# A minibinder against a Cellvibrionales histidine phosphatase family protein

A tryptophan projects from one helix of the target, a histidine phosphatase family protein from Cellvibrionales, and offers a broad ring for a binder to lie against. Around it are nonpolar side chains and a more polar stretch carrying a glutamate. Our 64-residue minibinder covers this site with two helices and their adjoining loops. The structures and binding effects described here are all inferred by computation, and none has been measured.

Target sequence: MTQTCVTTIDLLRHGECEGGLIFRGHTDSPLSDLGWQQMQQAIAAYPQPATHWQQIISSPLQRCSAFALQLSQNHNAALLLKPGLQEISFGDWDGCLTEQVQQQQPTAVSNFWQNPAKHTPPNGEPLTAFQQRVVHSWQKLVEQHRGEHSLVVSHGGVIRIILAHILQMPLRPLSYLSVPHACLSQIKIFQQAGSPDWPQLIFHQPLAQQHNS

Starting binder sequence: DAVEGFRLAAQLIGEPADSPEMIRRFAQQVRKYPEEEKEKVLKRMIEVFGHDPRLIEIFKEYSK

Structure prediction before any mutation:
């Protein structure tokens, strides 16, 4: 007689962006034409009927929110912007070409490459603070949308942290999770009164290769 | 371990760690290491990326 509430959350990483190889944190790069195509292909390849999202939840950065807005209009779904789902801030390095920063600040860049968990870009977001912000945002959205099916459009770093959190992985192995552009994932959270929530990763679907040889 | 740090840093930037451009940029940082440390990093690079000899060739070229 105990009822189980099931909360379903899809995660979509944004597609490719304009602007070359920069530190792309809070810098508001638009999607490239390929990035739009990638995200459209991911939705078209959704492995279940997906016509009933109660809401589309997005990072406010345009590489996520531009697609999320279009999708919300096409599906007559609410669009919710959540700043807590933004990518890590690279601070002073944000928007700069990685090669230029490497030439201008060689010691700071070397420290970052060796251990980004301990060496934060100047005025940037420490990795541990980023992790805490994302986990907090995840916990809030799961509670706010209990029993519903939501799509979250966000960034690779954010999605890796969410997946690591539900799988109880330490911070260091985040690099073991491949979340390429337009990768689509589904998490279900089984919720029953008197019991801890039980999360499951249902699928993790990178975009299919474009040609068959 | 510098290779593990590189892999995480590349992914935070939003790029695959096994892209030729990311390998080149990492190699350019390693170029500045003492020779003993360069050898240790090369061994680790072969362990992690050795399935793609082109990446090792790029690493060796730009870390000299």
């Amino acid at each position: 007689m105990t009822q189980t509430c099931v909360t379903t959350i899809d995660l979509l990483r944004h597609g490719e962006c304009e602007g070359g190889l920069i530190f792309r944190g809070h810098t508001d790069s638009p999607l490239s034409d390929l990035g739009w195509q990638q995200m459209q292909q991911a939705i078209a390849a959704y492995p279940q009927p997906a016509t009933h999202w109660q809401q589309i939840i997005s990072s406010p950065l345009q590489r996520c929110s531009a697609f999320a807005l279009q999708l919300s209009q096409n599906h007559n779904a609410a669009l919710l912007l959540k700043p807590g789902l933004q990518e890590i801030s690279f601070g002073d390095w944000d928007g700069c070409l990685t090669e230029q920063v490497q030439q201008q600040q060689p010691t700071a860049v070397s420290n970052f490459w060796q251990n980004p968990a301990k060496h934060t870009p100047p005025n940037g977001e420490p990795l541990t603070a980023f992790q805490q912000r994302v986990v907090h945002s995840w916990q809030k959205l799961v509670e706010q949308h209990r029993g519903e099916h939501s799509l979250v459009v966000s960034h690779g770093g954010v999605i890796r942290i969410i997946l690591a959190h539900i799988l109880q992985m330490p911070l260091r192995p985040l690099s073991y999770l491949s979340v390429p552009h337009a990768c689509l994932s589904q998490i279900k959270i089984f919720q029953q009164a008197g019991s801890p929530d039980w999360p499951q990763l249902i699928f993790h679907q990178p975009l299919a290769q474009q040609h068959n040889s | 371990d510098a290779v593990e740090g590189f892999r995480l840093a590349a992914q935070l930037i939003g790029e695959p760690a096994d892209s030729p451009e990311m390998i080149r940029r990492f190699a350019q940082q390693v170029r500045k290491y003492p020779e003993e440390e360069k050898e240790k990093v090369l061994k680790r690079m072969i362990e992690v990326f050795g399935h793609d000899p082109r990446l090792i060739e790029i690493f060796k070229e730009y870390s000299k």

Each mutant is made from, and compared with, the best design so far, which we call the baseline.

## Helix 2 beside the target's glutamate

The first mutation, R25L, is expected to enhance affinity greatly. In the starting binder, Arg25 of helix 2 lies against the target's Leu21, hydrogen-bonds to Thr98 and forms a salt bridge with Glu99. Leucine gives up those polar bonds, nestles against Thr98, Glu99 and Gln102, and gains a hydrogen bond from its backbone to Gln102. The carbon portions of these polar residues seem to make a good seat for a compact nonpolar side chain. Leu25 is carried forward.

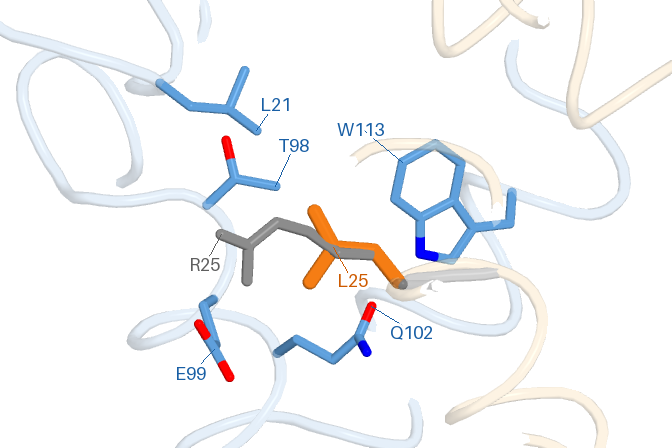
R25L is shown with the old side chain in gray, the new one in orange, and target residues Leu21, Thr98, Glu99, Gln102 and Trp113 in blue. Dashes in these pictures mark polar contacts in a single prediction; the description keeps to bonds found in a majority of the models.

## Along helix 1

Q11A should also enhance affinity, by prediction. The binder's Gln11 rests on the target's Arg160 and Ser175 and hydrogen-bonds to the serine's backbone. Alanine loses that bond but still touches both residues, so perhaps the bond never repays the cost of immobilizing a glutamine and stripping away its water. Ala11 joins the baseline.

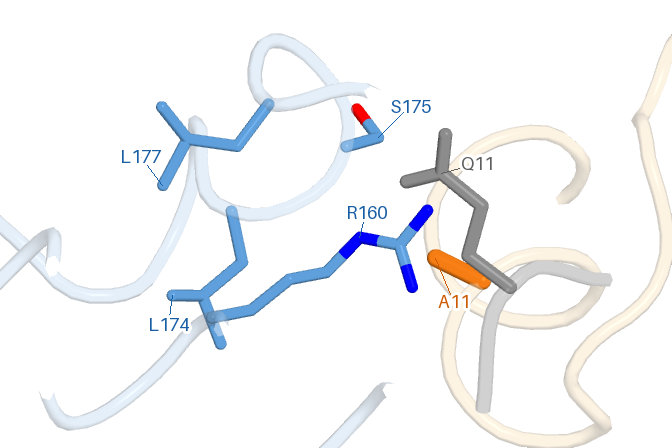
Q11A appears with target residues Arg160, Leu174, Ser175 and Leu177.

With G5I, we expect sharply reduced affinity. The binder's Gly5 only grazes the target's Trp113, Gln114 and Pro116, whereas isoleucine presses on the last two. Meanwhile the backbone hydrogen bond between binder Phe6 and target Trp113 disappears, and binder Leu8 and Ala9 lose the target's Leu174 and Phe112, respectively. The branched side chain probably props helix 1 away from the surface. Glycine stays.

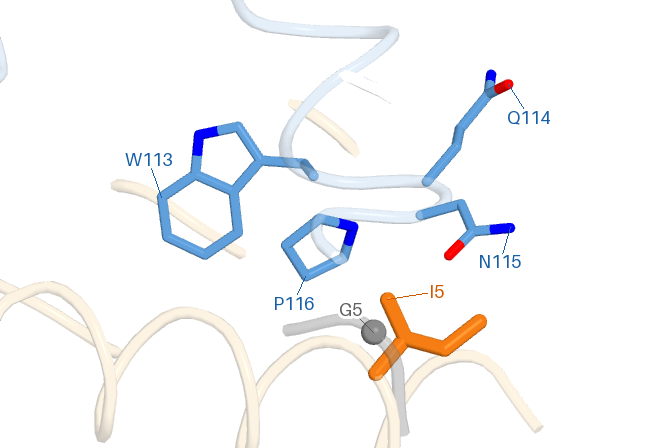
G5I is drawn beside the target's Trp113, Gln114, Asn115 and Pro116.

## The face of helix 2

Together, M22L and Q29D are expected to enhance affinity. The binder's Met22 touches both Leu21 and Trp113 of the target, while leucine touches only Leu21. Further along, binder Gln29 contacts the target's Gln102, Ser110 and Trp113 and bonds to the Ser110 backbone. The shorter aspartate lets go of Gln102, keeps the other two and also hydrogen-bonds to Ser110, a reasonable partner for a carboxylate. Binder Glu21 comes close to the like-charged target Glu99, apparently an affordable cost. Both mutations are kept, though we cannot assign the gain to either alone.

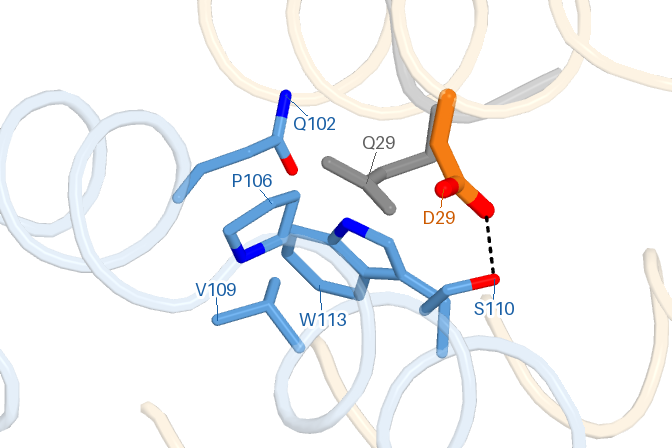
Q29D is shown among target residues Gln102, Pro106, Val109, Ser110 and Trp113.

L22H is predicted to reduce affinity. Histidine still meets the target's Leu21, as leucine does, but the binder's Leu25 loses its contact with target Thr98. A polar ring is plausibly a poorer partner for Leu21 than an aliphatic side chain, and the mutation is dropped.

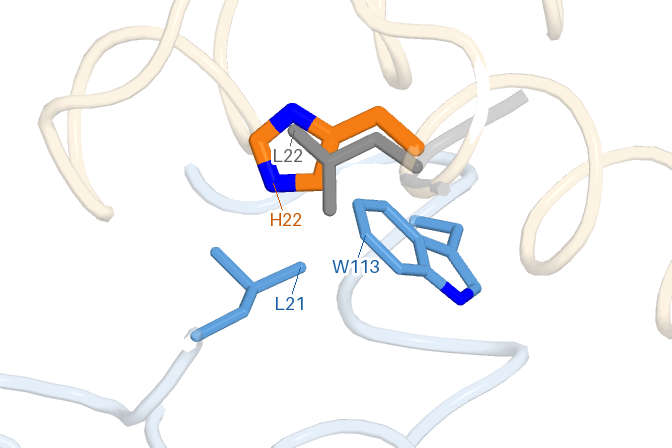
L22H appears next to the target's Leu21 and Trp113.

For L22W, a large reduction in affinity is expected. Tryptophan retains the contact with target Leu21 and reaches Thr98 and Trp113 as well, so lost contacts do not explain the result. The bulky, rigid ring may simply fit this space awkwardly. The baseline keeps Leu22.

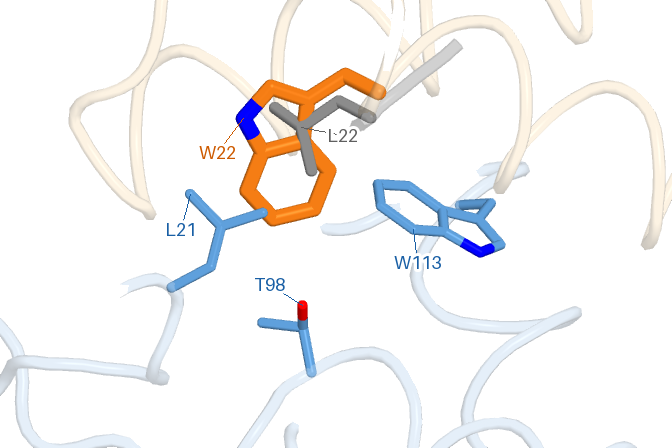
L22W is drawn with target residues Leu21, Thr98 and Trp113.

Q28S leaves predicted affinity about the same. Glutamine and serine at this helix 2 position both just brush the target's Gln102, so shortening the side chain has little to disturb. Gln28 remains.

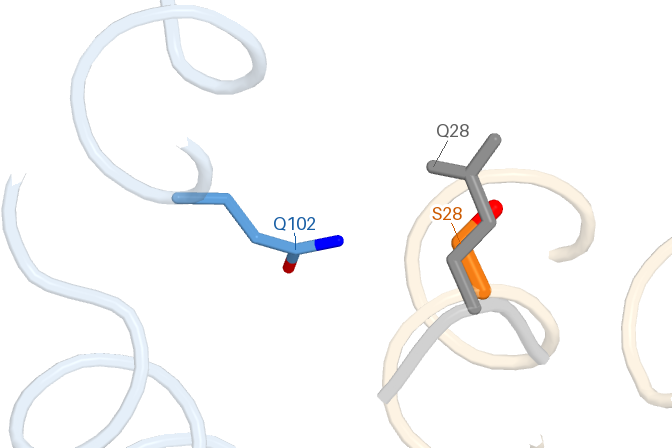
Q28S is shown near the target's Gln102.

## Around the target's Trp113 and Glu99

The double mutant carrying E4K and F6Y is expected to bind about as well as the baseline. On helix 1, Glu4 skims the target's Ser175 and Tyr176, and lysine finds no lasting partner. Tyr6 behaves like Phe6, lying on target Trp113 with the same hydrogen bond between backbones, and binder Leu22 now touches that tryptophan too. The added hydroxyl makes no new bond to the target, and neither mutation is retained.

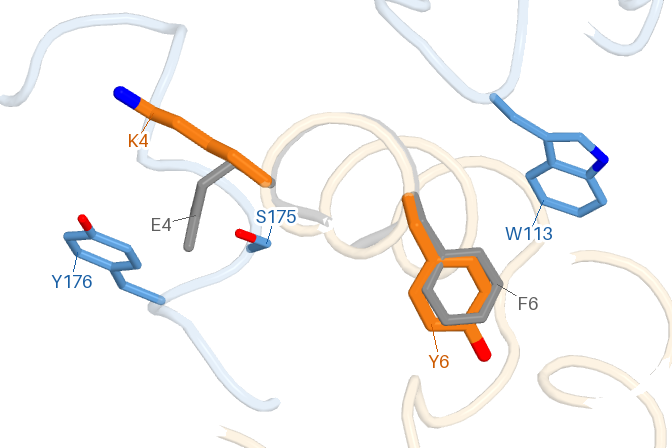
E4K and F6Y appear with target residues Trp113, Ser175 and Tyr176.

Putting arginine back on helix 2 with L25R is expected to reduce affinity. Arg25 forms a salt bridge with the target's Glu99 and leans on Gln102, but lacks leucine's contact with Thr98. The binder's Arg24 loses its own bridge to Glu99, and binder Ala9 parts from target Pro116. One ion pair thus seems merely to replace another while the fit suffers, which agrees with the first mutant. Leucine stays.

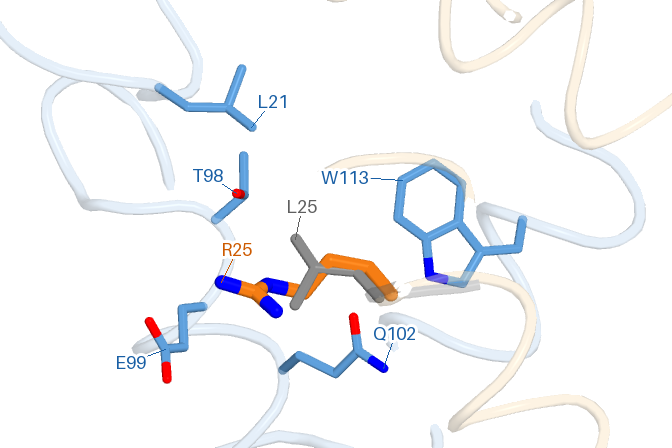
L25R is shown among the target's Leu21, Thr98, Glu99, Gln102 and Trp113.

Next door, F26Y brings no appreciable change in expected affinity. Either ring rests against the target's Trp113, which suggests that the shared aromatic surface makes the contact and the hydroxyl adds little. Phe26 is retained.

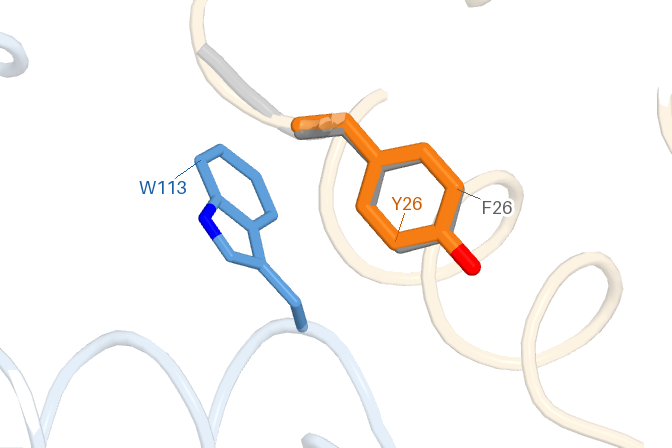
F26Y is drawn against the target's Trp113.

Back on helix 1, F6I is also predicted to be roughly neutral. Isoleucine preserves both the packing and the backbone hydrogen bond with target Trp113, so an aromatic ring appears unnecessary here. Other contacts shift: binder Leu22 moves from the target's Leu21 to Trp113, while binder Ala9 and Ile13 lose the target's Pro116 and Phe112, respectively. With no net benefit, the baseline keeps Phe6.

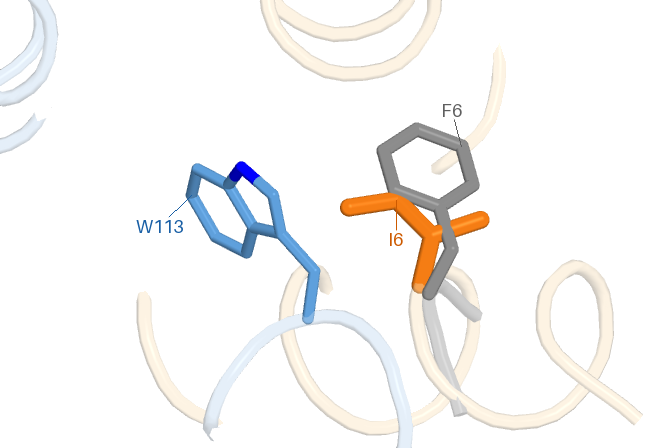
F6I appears beside the target's Trp113.

## A loop outside the interface

D52N is expected to leave affinity essentially unchanged. Neither aspartate nor asparagine in this binder loop keeps up any contact with the target, so it is understandable that removing the charge matters little. Asp52 stays.

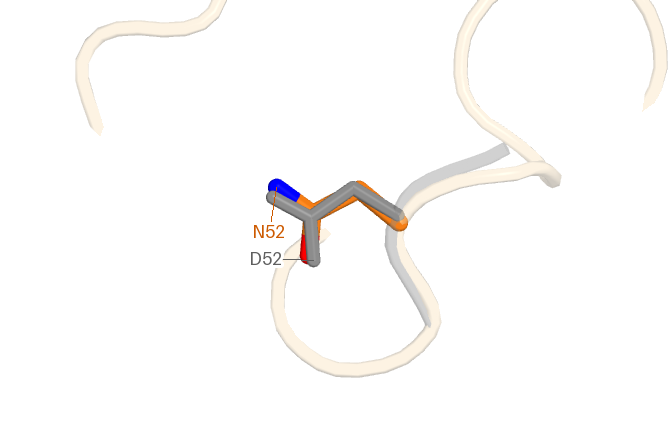
D52N is shown alone, with no target residue near enough to draw.

## Helix 2 opposite the target's Thr98, Glu99 and Gln102

Predicted affinity holds about steady with Q28K. Where the binder's glutamine only brushes target Gln102, lysine reaches Glu99 and forms a salt bridge. An ion pair at the edge of an interface competes with water, which may be why this one earns so little. The mutation is not carried forward.

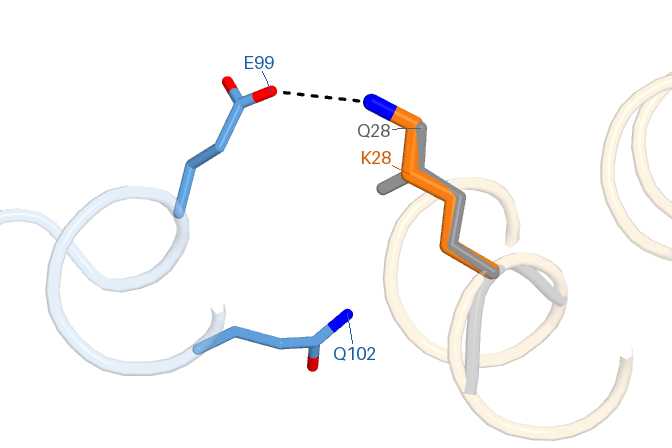
Q28K is drawn with the target's Glu99 and Gln102.

L25F is expected to reduce affinity. Phenylalanine keeps leucine's contacts with target Thr98 and Glu99 and the backbone bond to Gln102, and it adds Leu21. The binder's Glu21 even moves away from the like charge of Glu99. These contacts do not account for the loss, though a flat, larger ring may suit the seat less well than leucine, which remains in place.

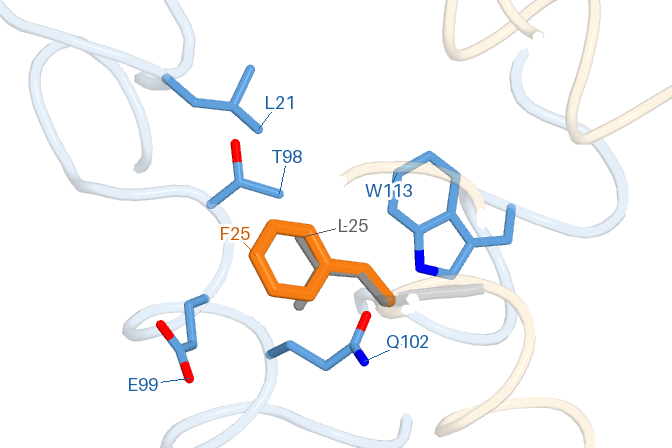
L25F appears among target residues Leu21, Thr98, Glu99, Gln102 and Trp113.

From R24K we expect much the same affinity as the baseline. The salt bridge from binder Arg24 to target Glu99 fades to a glancing contact with lysine, while binder Leu25 gains packing against target Gln102. Either the changes offset each other or the bridge is worth little, as Q28K also suggests. Arg24 is kept.

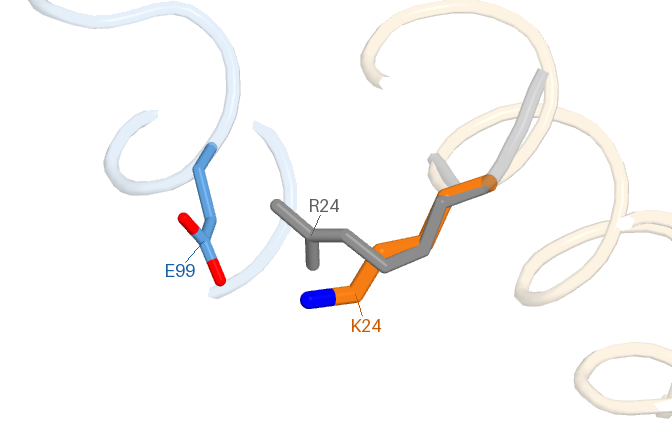
R24K is shown near the target's Glu99.

The L25N mutant has reduced predicted affinity. Asparagine hydrogen-bonds to the target's Thr98 and keeps the backbone bond to Gln102, but loses leucine's snug contact with Thr98 and Glu99. On helix 1, Ala9 and Ile13 also lose the target's Pro116 and Phe112, respectively. Since asparagine is close to leucine in shape, the comparison suggests that nonpolar character matters here as well as size. Leu25 is retained.

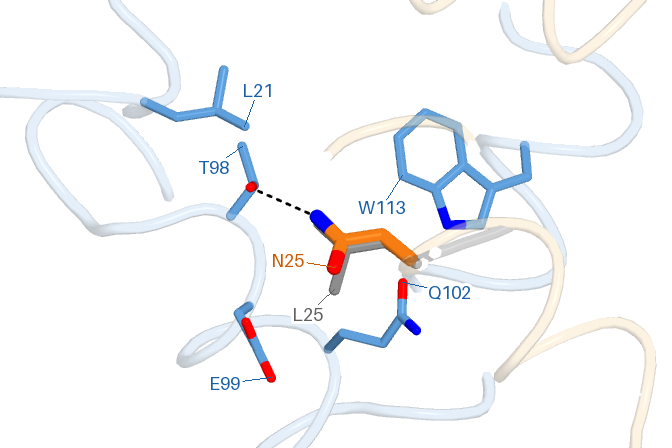
L25N is drawn with the target's Leu21, Thr98, Glu99, Gln102 and Trp113.

## The whole interface

The best design of the series carries Q11A, M22L, R25L and Q29D. It is expected to have much higher affinity than the starting binder, and its interface is modelled with confidence.

Final binder sequence: DAVEGFRLAAALIGEPADSPELIRLFAQDVRKYPEEEKEKVLKRMIEVFGHDPRLIEIFKEYSK

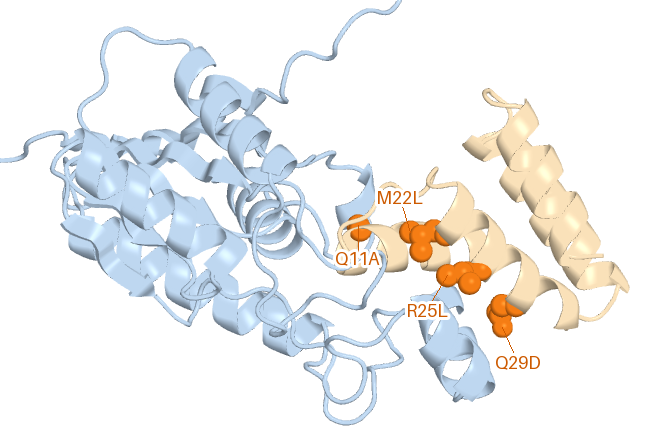
The final complex is shown with the target in pale blue, the binder in pale orange, and the side chains that differ from the start as orange spheres.

On helix 1, the predictions favor a close approach to the target, with glycine rather than isoleucine at position 5 and alanine rather than glutamine at 11. Position 6 accepts aromatic or branched nonpolar side chains while its backbone bonds to target Trp113. The binder's Leu8, Ala9, Leu12 and Ile13 cover the patch formed by the target's Phe23, Phe90, Phe112, Trp113, Pro116 and Leu127, although no mutant tests those binder positions directly.

On helix 2, the predictions favor medium-sized aliphatic side chains: leucine at 22 against target Leu21, and leucine at 25 against target Thr98 and Glu99. Phenylalanine or tyrosine serves at 26 against Trp113, and aspartate at 29, favored in combination with Leu22, bonds to the target's Ser110. Salt bridges to Glu99 offer little computed benefit. The things to avoid are bulk at position 5 and aromatic or polar replacements for the leucines at 22 and 25, even when they add contacts.